Researcher: The target is gas vesicle protein K from Streptomyces sp., possibly just one domain of it. Its site is a helical surface of hydrophobic side chains flanked by charged ones.

The target sequence: MTTQRRKVELDPDTVERDLARLVLTVVELLRQLMERQALRRVEGGDLTEEQEERIGLTLMLLEDRMELLRTRFGLEPEDLNLDLGPLGPLL

The starting minibinder, 69 residues long: NPDRETGRGYLRYIYEIIPPEDVDDDPIDDAEEDRILQSIAAFLIRFARKRGMHEIAEVLQMMYDVLGL

Modeller: Every structure and outcome here is computed by a predictive model, with nothing measured in a laboratory. Each variant is made from the best design so far, the incumbent, and compared with it.

Researcher: In binder helix 1, G7 hydrogen-bonds through its backbone to target E53. What does G7→R do?

Modeller: It ranks far worse. The arginine forms a salt bridge with target E53 and meets L57, but binder R4 loses target M60, E63 and D64. A large side chain here probably displaces the neighboring loop.

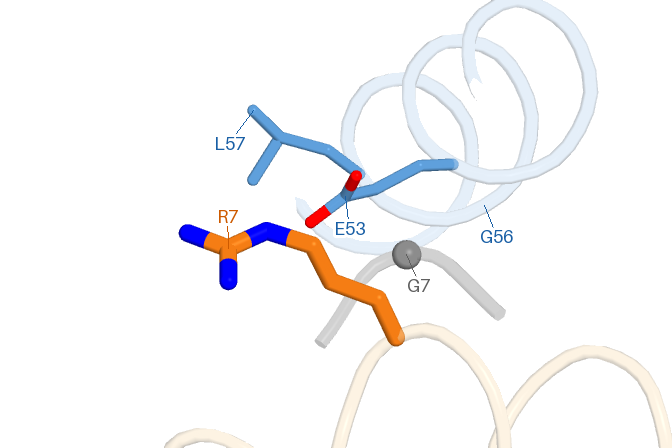
G7→R beside target E53, G56 and L57, with the old side chain gray, the new one orange and target residues blue. In every panel, a dashed line is a polar contact in that particular model; the text follows the consensus of the predictions, so the two can differ.

Researcher: Binder D25 sits in a loop, with no lasting target contact. How does D25→P fare?

Modeller: It ranks slightly better and becomes the incumbent. Proline finds no steady partner either, though binder D22 gains a backbone hydrogen bond to target R40. Proline's restricted backbone may help shape the loop.

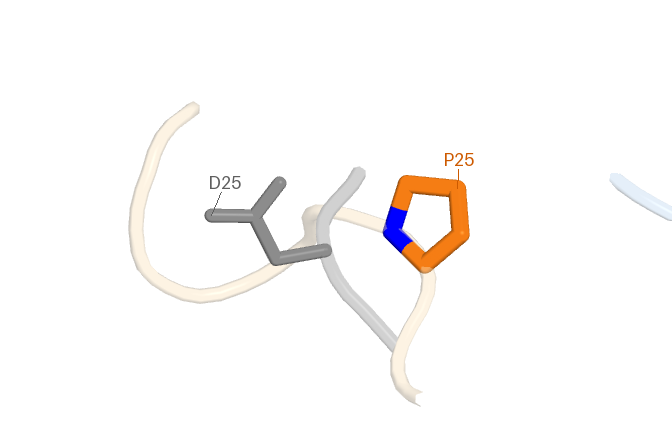
D25→P, with no target residue near enough to draw.

Researcher: What about D26→P with V66→N? Binder D26 now has no regular contact, while V66, in helix 3, rests against target I55 and T58.

Modeller: The pair is predicted to be neutral and is not kept. Asparagine retains only target T58, and proline grazes R40. Both effects may be small, or they may cancel.

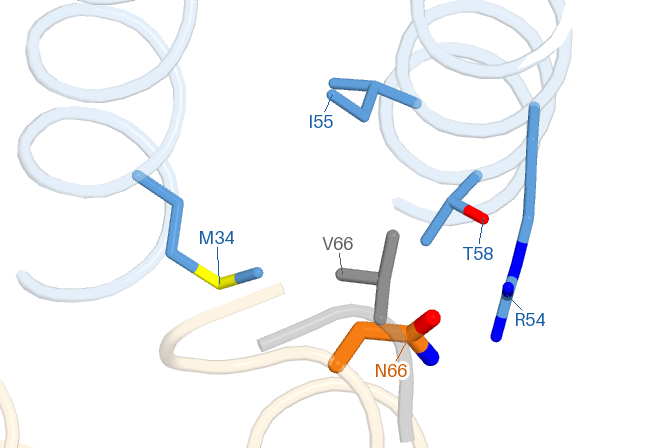
V66→N near target M34, R54, I55 and T58.

Researcher: Take R8→K, D22→Q and F47→V together. Binder R8 lies along target E49, E52 and E53, pairing with E52; binder D22 engages target R36 and R40; and F47, in binder helix 2, covers target L19 and V23.

Modeller: That variant is a far poorer predicted binder. Lysine only brushes target E53, and glutamine and valine hold no steady contacts. Salt bridges and hydrophobic packing disappear together, so no single swap can be blamed.

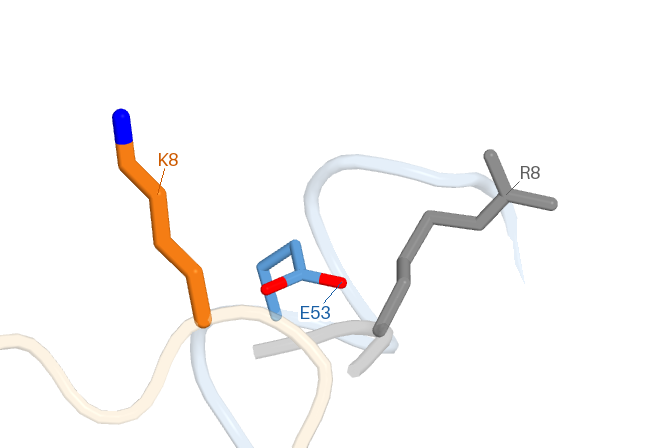
R8→K near target E53, with the old binder overlaid on the new pose.

Researcher: And Y15→V with V23→Y? In binder helix 1, Y15 touches target L39 and hydrogen-bonds to E43, while the binder loop's V23 meets target L39 and R40.

Modeller: It ranks worse. Valine keeps only target L39, while the new tyrosine reaches L39, R40 and E43 without restoring the hydrogen bond. That loss may matter, though neither swap is isolated.

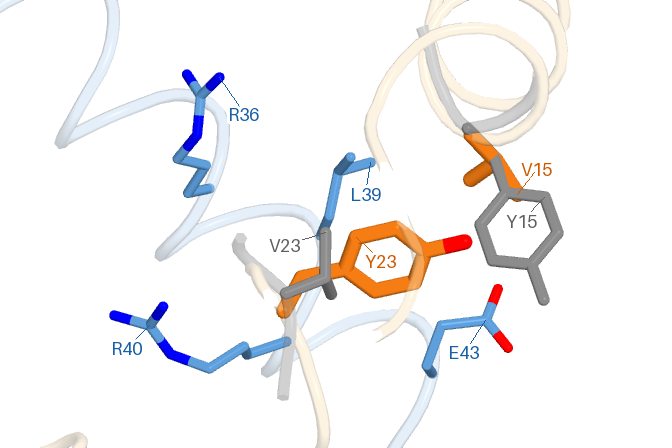
V23→Y and Y15→V beside target R36, L39, R40 and E43.

Researcher: Consider T6→R, G7→H and M63→F. Binder T6 skims target E53, L57 and M60, and the glycine's backbone bonds to E53. M63, in binder helix 3, nestles among target V27, L30, R31, M34 and L62.

Modeller: This ranks far worse, and the binder's placement is too uncertain to read contacts. Crowding at binder position 7 would fit the arginine result, but any of these swaps could contribute.

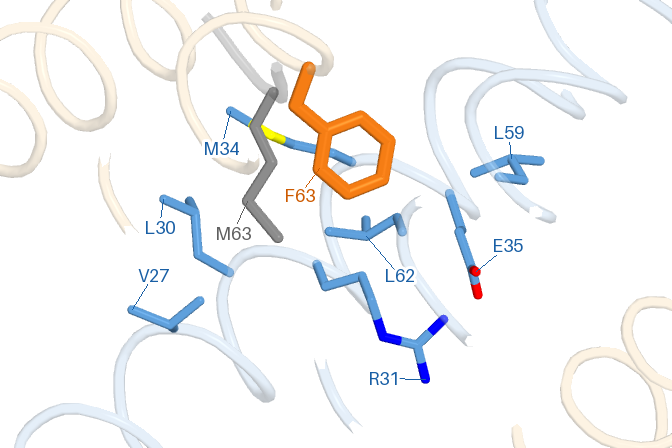
M63→F among target V27, L30, R31, M34 and L62.

Researcher: What of Y15→R, D26→P and L37→M? The tyrosine contacts target L39 and E43, the aspartate lacks a steady partner, and the leucine, in binder helix 2, lies against target L30 and L33.

Modeller: This is a better predicted binder, and all three swaps carry forward. Arginine forms a salt bridge with target E43, methionine adds target M34 to the leucine's contacts, and proline lightly touches target R40, which binder P25 now also meets. Charge pairing, broader packing and a stiffer loop are all plausible contributors.

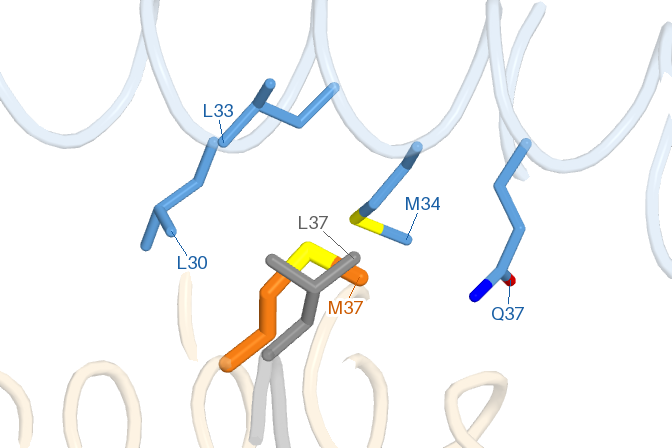
L37→M beside target L30, L33, M34 and Q37.

Researcher: What does M63→F do alone, replacing the methionine among target V27, L30, R31, M34 and L62?

Modeller: It is computed to be unfavorable. The ring loses target V27 and R31, and binder M37 loses target M34. Flexible methionine probably follows this hollow more closely than a rigid ring can.

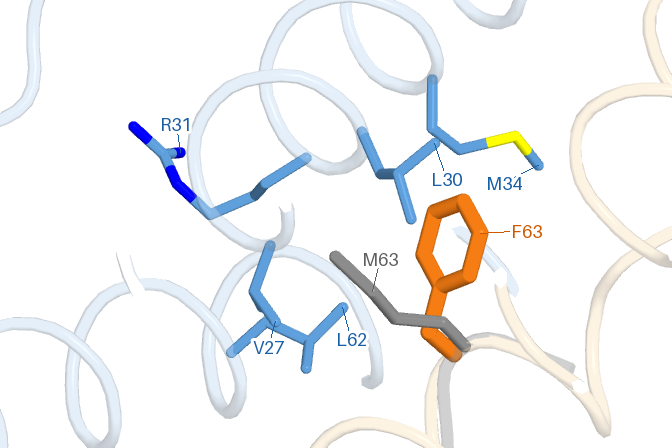
M63→F surrounded by target V27, L30, R31, M34 and L62.

Researcher: Binder D22 forms a salt bridge with target R36. What happens with D22→E?

Modeller: It ranks about the same, so the incumbent stays. Glutamate keeps the bridge, suggesting that either acid's length serves.

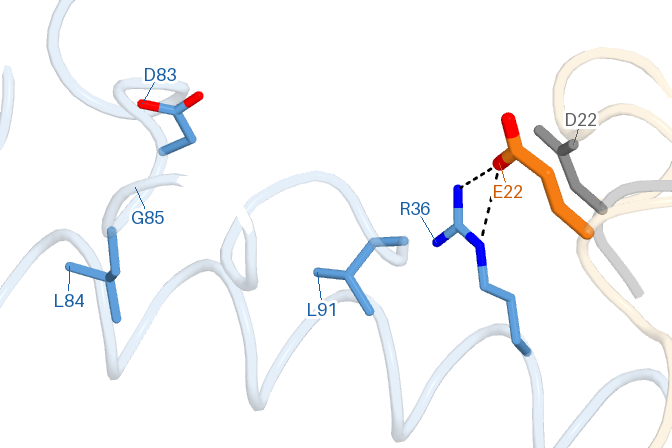
D22→E near target R36, D83, L84, G85 and L91.

Researcher: Suppose D22→E comes with I14→L and L60→A. Besides that bridge, binder I14 in helix 1 touches target E35 and L39, and binder L60 in helix 3 touches target V27.

Modeller: The set is predicted to be neutral and is left behind. Leucine and glutamate preserve their predecessors' partners, with glutamate adding target P89, while alanine loses V27. That contact may be dispensable, or offset by binder L44 reaching the same valine.

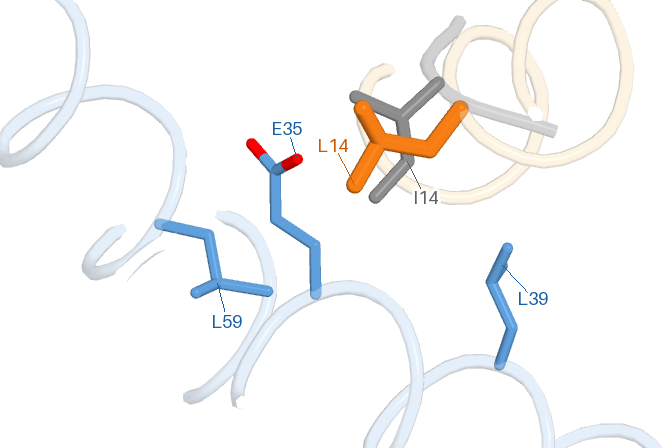
I14→L beside target E35, L39 and L59.

Researcher: How about Y13→N with R51→V? Binder Y13, in helix 1, has no stable target contact, and R51, in helix 2, pairs with target E16.

Modeller: Together they are predicted to be deleterious. Neither new residue engages the target. Losing the salt bridge is a likely cost, though asparagine could also unsettle helix 1.

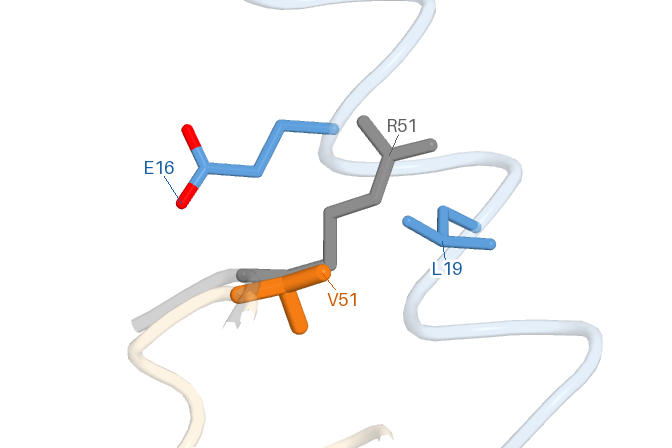
R51→V near target E16 and L19.

Researcher: And D22→E with D34→S? Binder D22 pairs with target R36, and D34, in binder helix 2, hydrogen-bonds to target Q37.

Modeller: This ranks slightly better and becomes the incumbent. Both interactions survive, and binder D30 gains a backbone hydrogen bond to target Q37. Since D22→E alone is neutral, the serine or the combination seems responsible, perhaps by thinning out an acidic stretch of the binder.

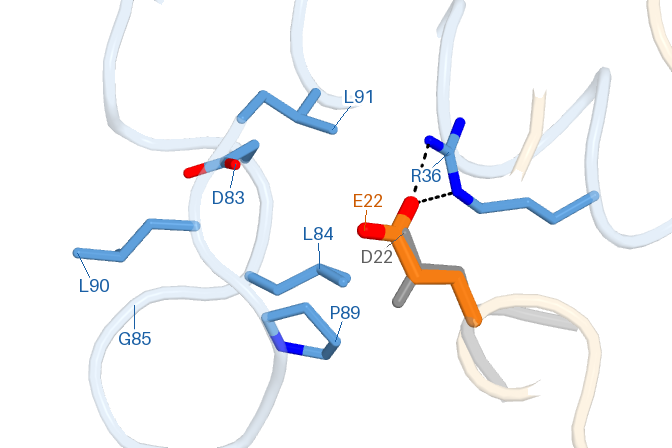
D22→E with nearby target residues including R36, D83 and P89.

Researcher: What about I14→L alone, where isoleucine meets target E35 and L39?

Modeller: The ranking hardly moves, and isoleucine stays. Leucine touches the same pair, although binder Y10 loses target E35. Either branched hydrophobic side chain seems to fit.

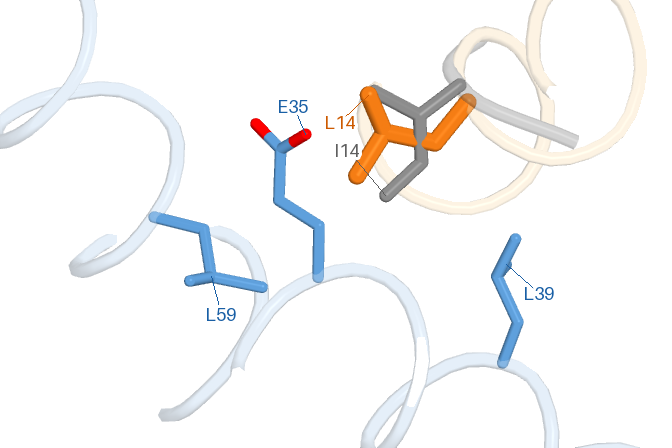
I14→L against target E35, L39 and L59.

Researcher: In binder helix 2, A41 has no consistent contact and R51 bridges to target E16. What follows from A41→I with R51→K?

Modeller: They are computed to be neutral and are not adopted. Isoleucine just reaches target L30, and lysine only skims E16 and L19. A positive charge near target E16 may be enough without a steady salt bridge.

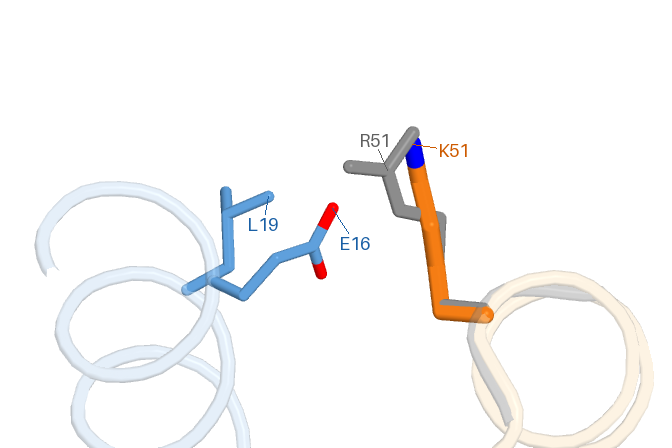
R51→K near target E16 and L19.

Researcher: Now D30→Q with M63→S. In binder helix 2, D30 bonds to target Q37 and pairs with R40, but lies near the target's like-charged D46. Binder M63 fills the hollow around target L30 and M34.

Modeller: The variant ranks worse. Glutamine touches target R40 without a salt bridge, and serine retains only M34. Lost packing and charge pairing probably outweigh any relief from repulsion, though their shares are unknown.

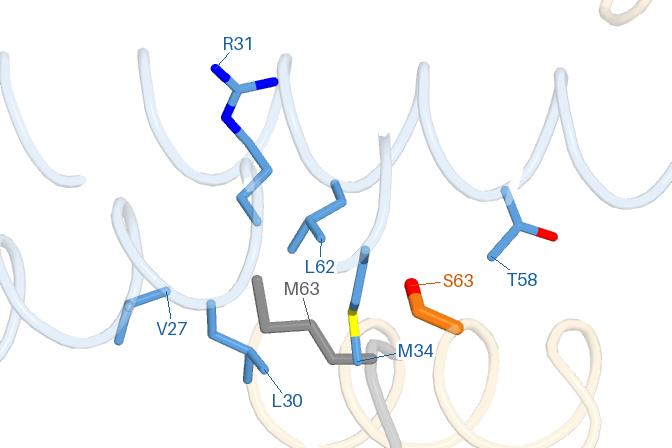
M63→S among target V27, L30, R31, M34, T58 and L62.

Researcher: What does R8→Y do? The arginine lies along target E49, E52 and E53, with a salt bridge to E52.

Modeller: It is predicted to be neutral, so arginine remains. Tyrosine loses target E52 but keeps E49 and E53, adding a hydrogen bond to the backbone of E49. That may compensate for the bridge.

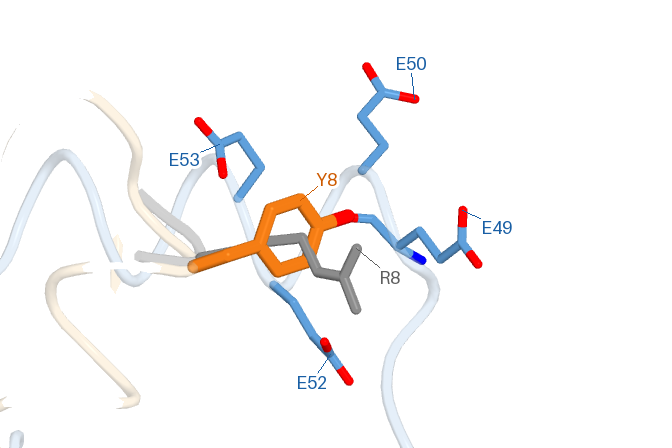
R8→Y beside target E49, E50, E52 and E53.

Researcher: Which design ranks best overall?

Modeller: The one carrying Y15→R, D22→E, D25→P, D26→P, D34→S and L37→M. It ranks far better than the start, with a confidently predicted interface.

Its sequence: NPDRETGRGYLRYIREIIPPEEVDPPPIDDAEESRIMQSIAAFLIRFARKRGMHEIAEVLQMMYDVLGL

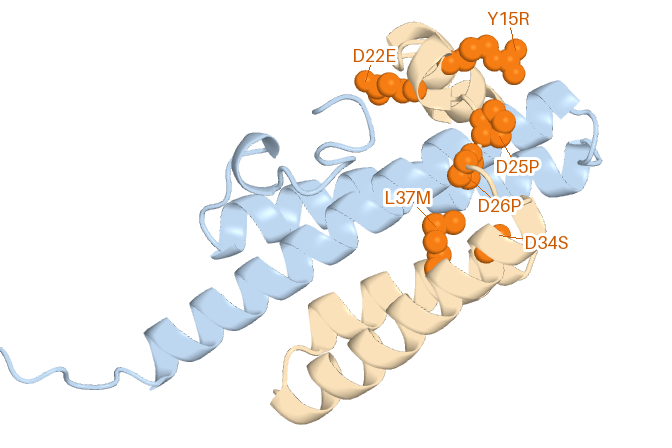
The final complex, with the target pale blue, the binder pale orange and side chains changed from the start as orange spheres.

Researcher: So what does this target want from a binder?

Modeller: The predictions favor a hydrophobic center, with binder M37 and M63 fitted around target L30 and M34, and binder F47, M53 and I56 covering the target's L19 to L24 stretch. Binder position 14 accepts isoleucine or leucine against target L39.

Around that center, they favor complementary polar groups. Binder R4 faces target E63 and D64, an acid at binder 22 faces target R36, and binder D30 and E33 face target R40. Binder 51 suits a positive charge near target E16, binder S34 bonds to target Q37, and binder 8 takes arginine or tyrosine along target E49 and E53. The loop prolines and binder R15 also belong to the favored design, although R15 ends up against target L39 without its earlier salt bridge.

The predictions argue against bulk at binder position 7 and phenylalanine at 63. With less certainty, because the swaps come in groups, they also disfavor shrinking binder 15, 47 or 63 and removing the charges at 22, 30 or 51.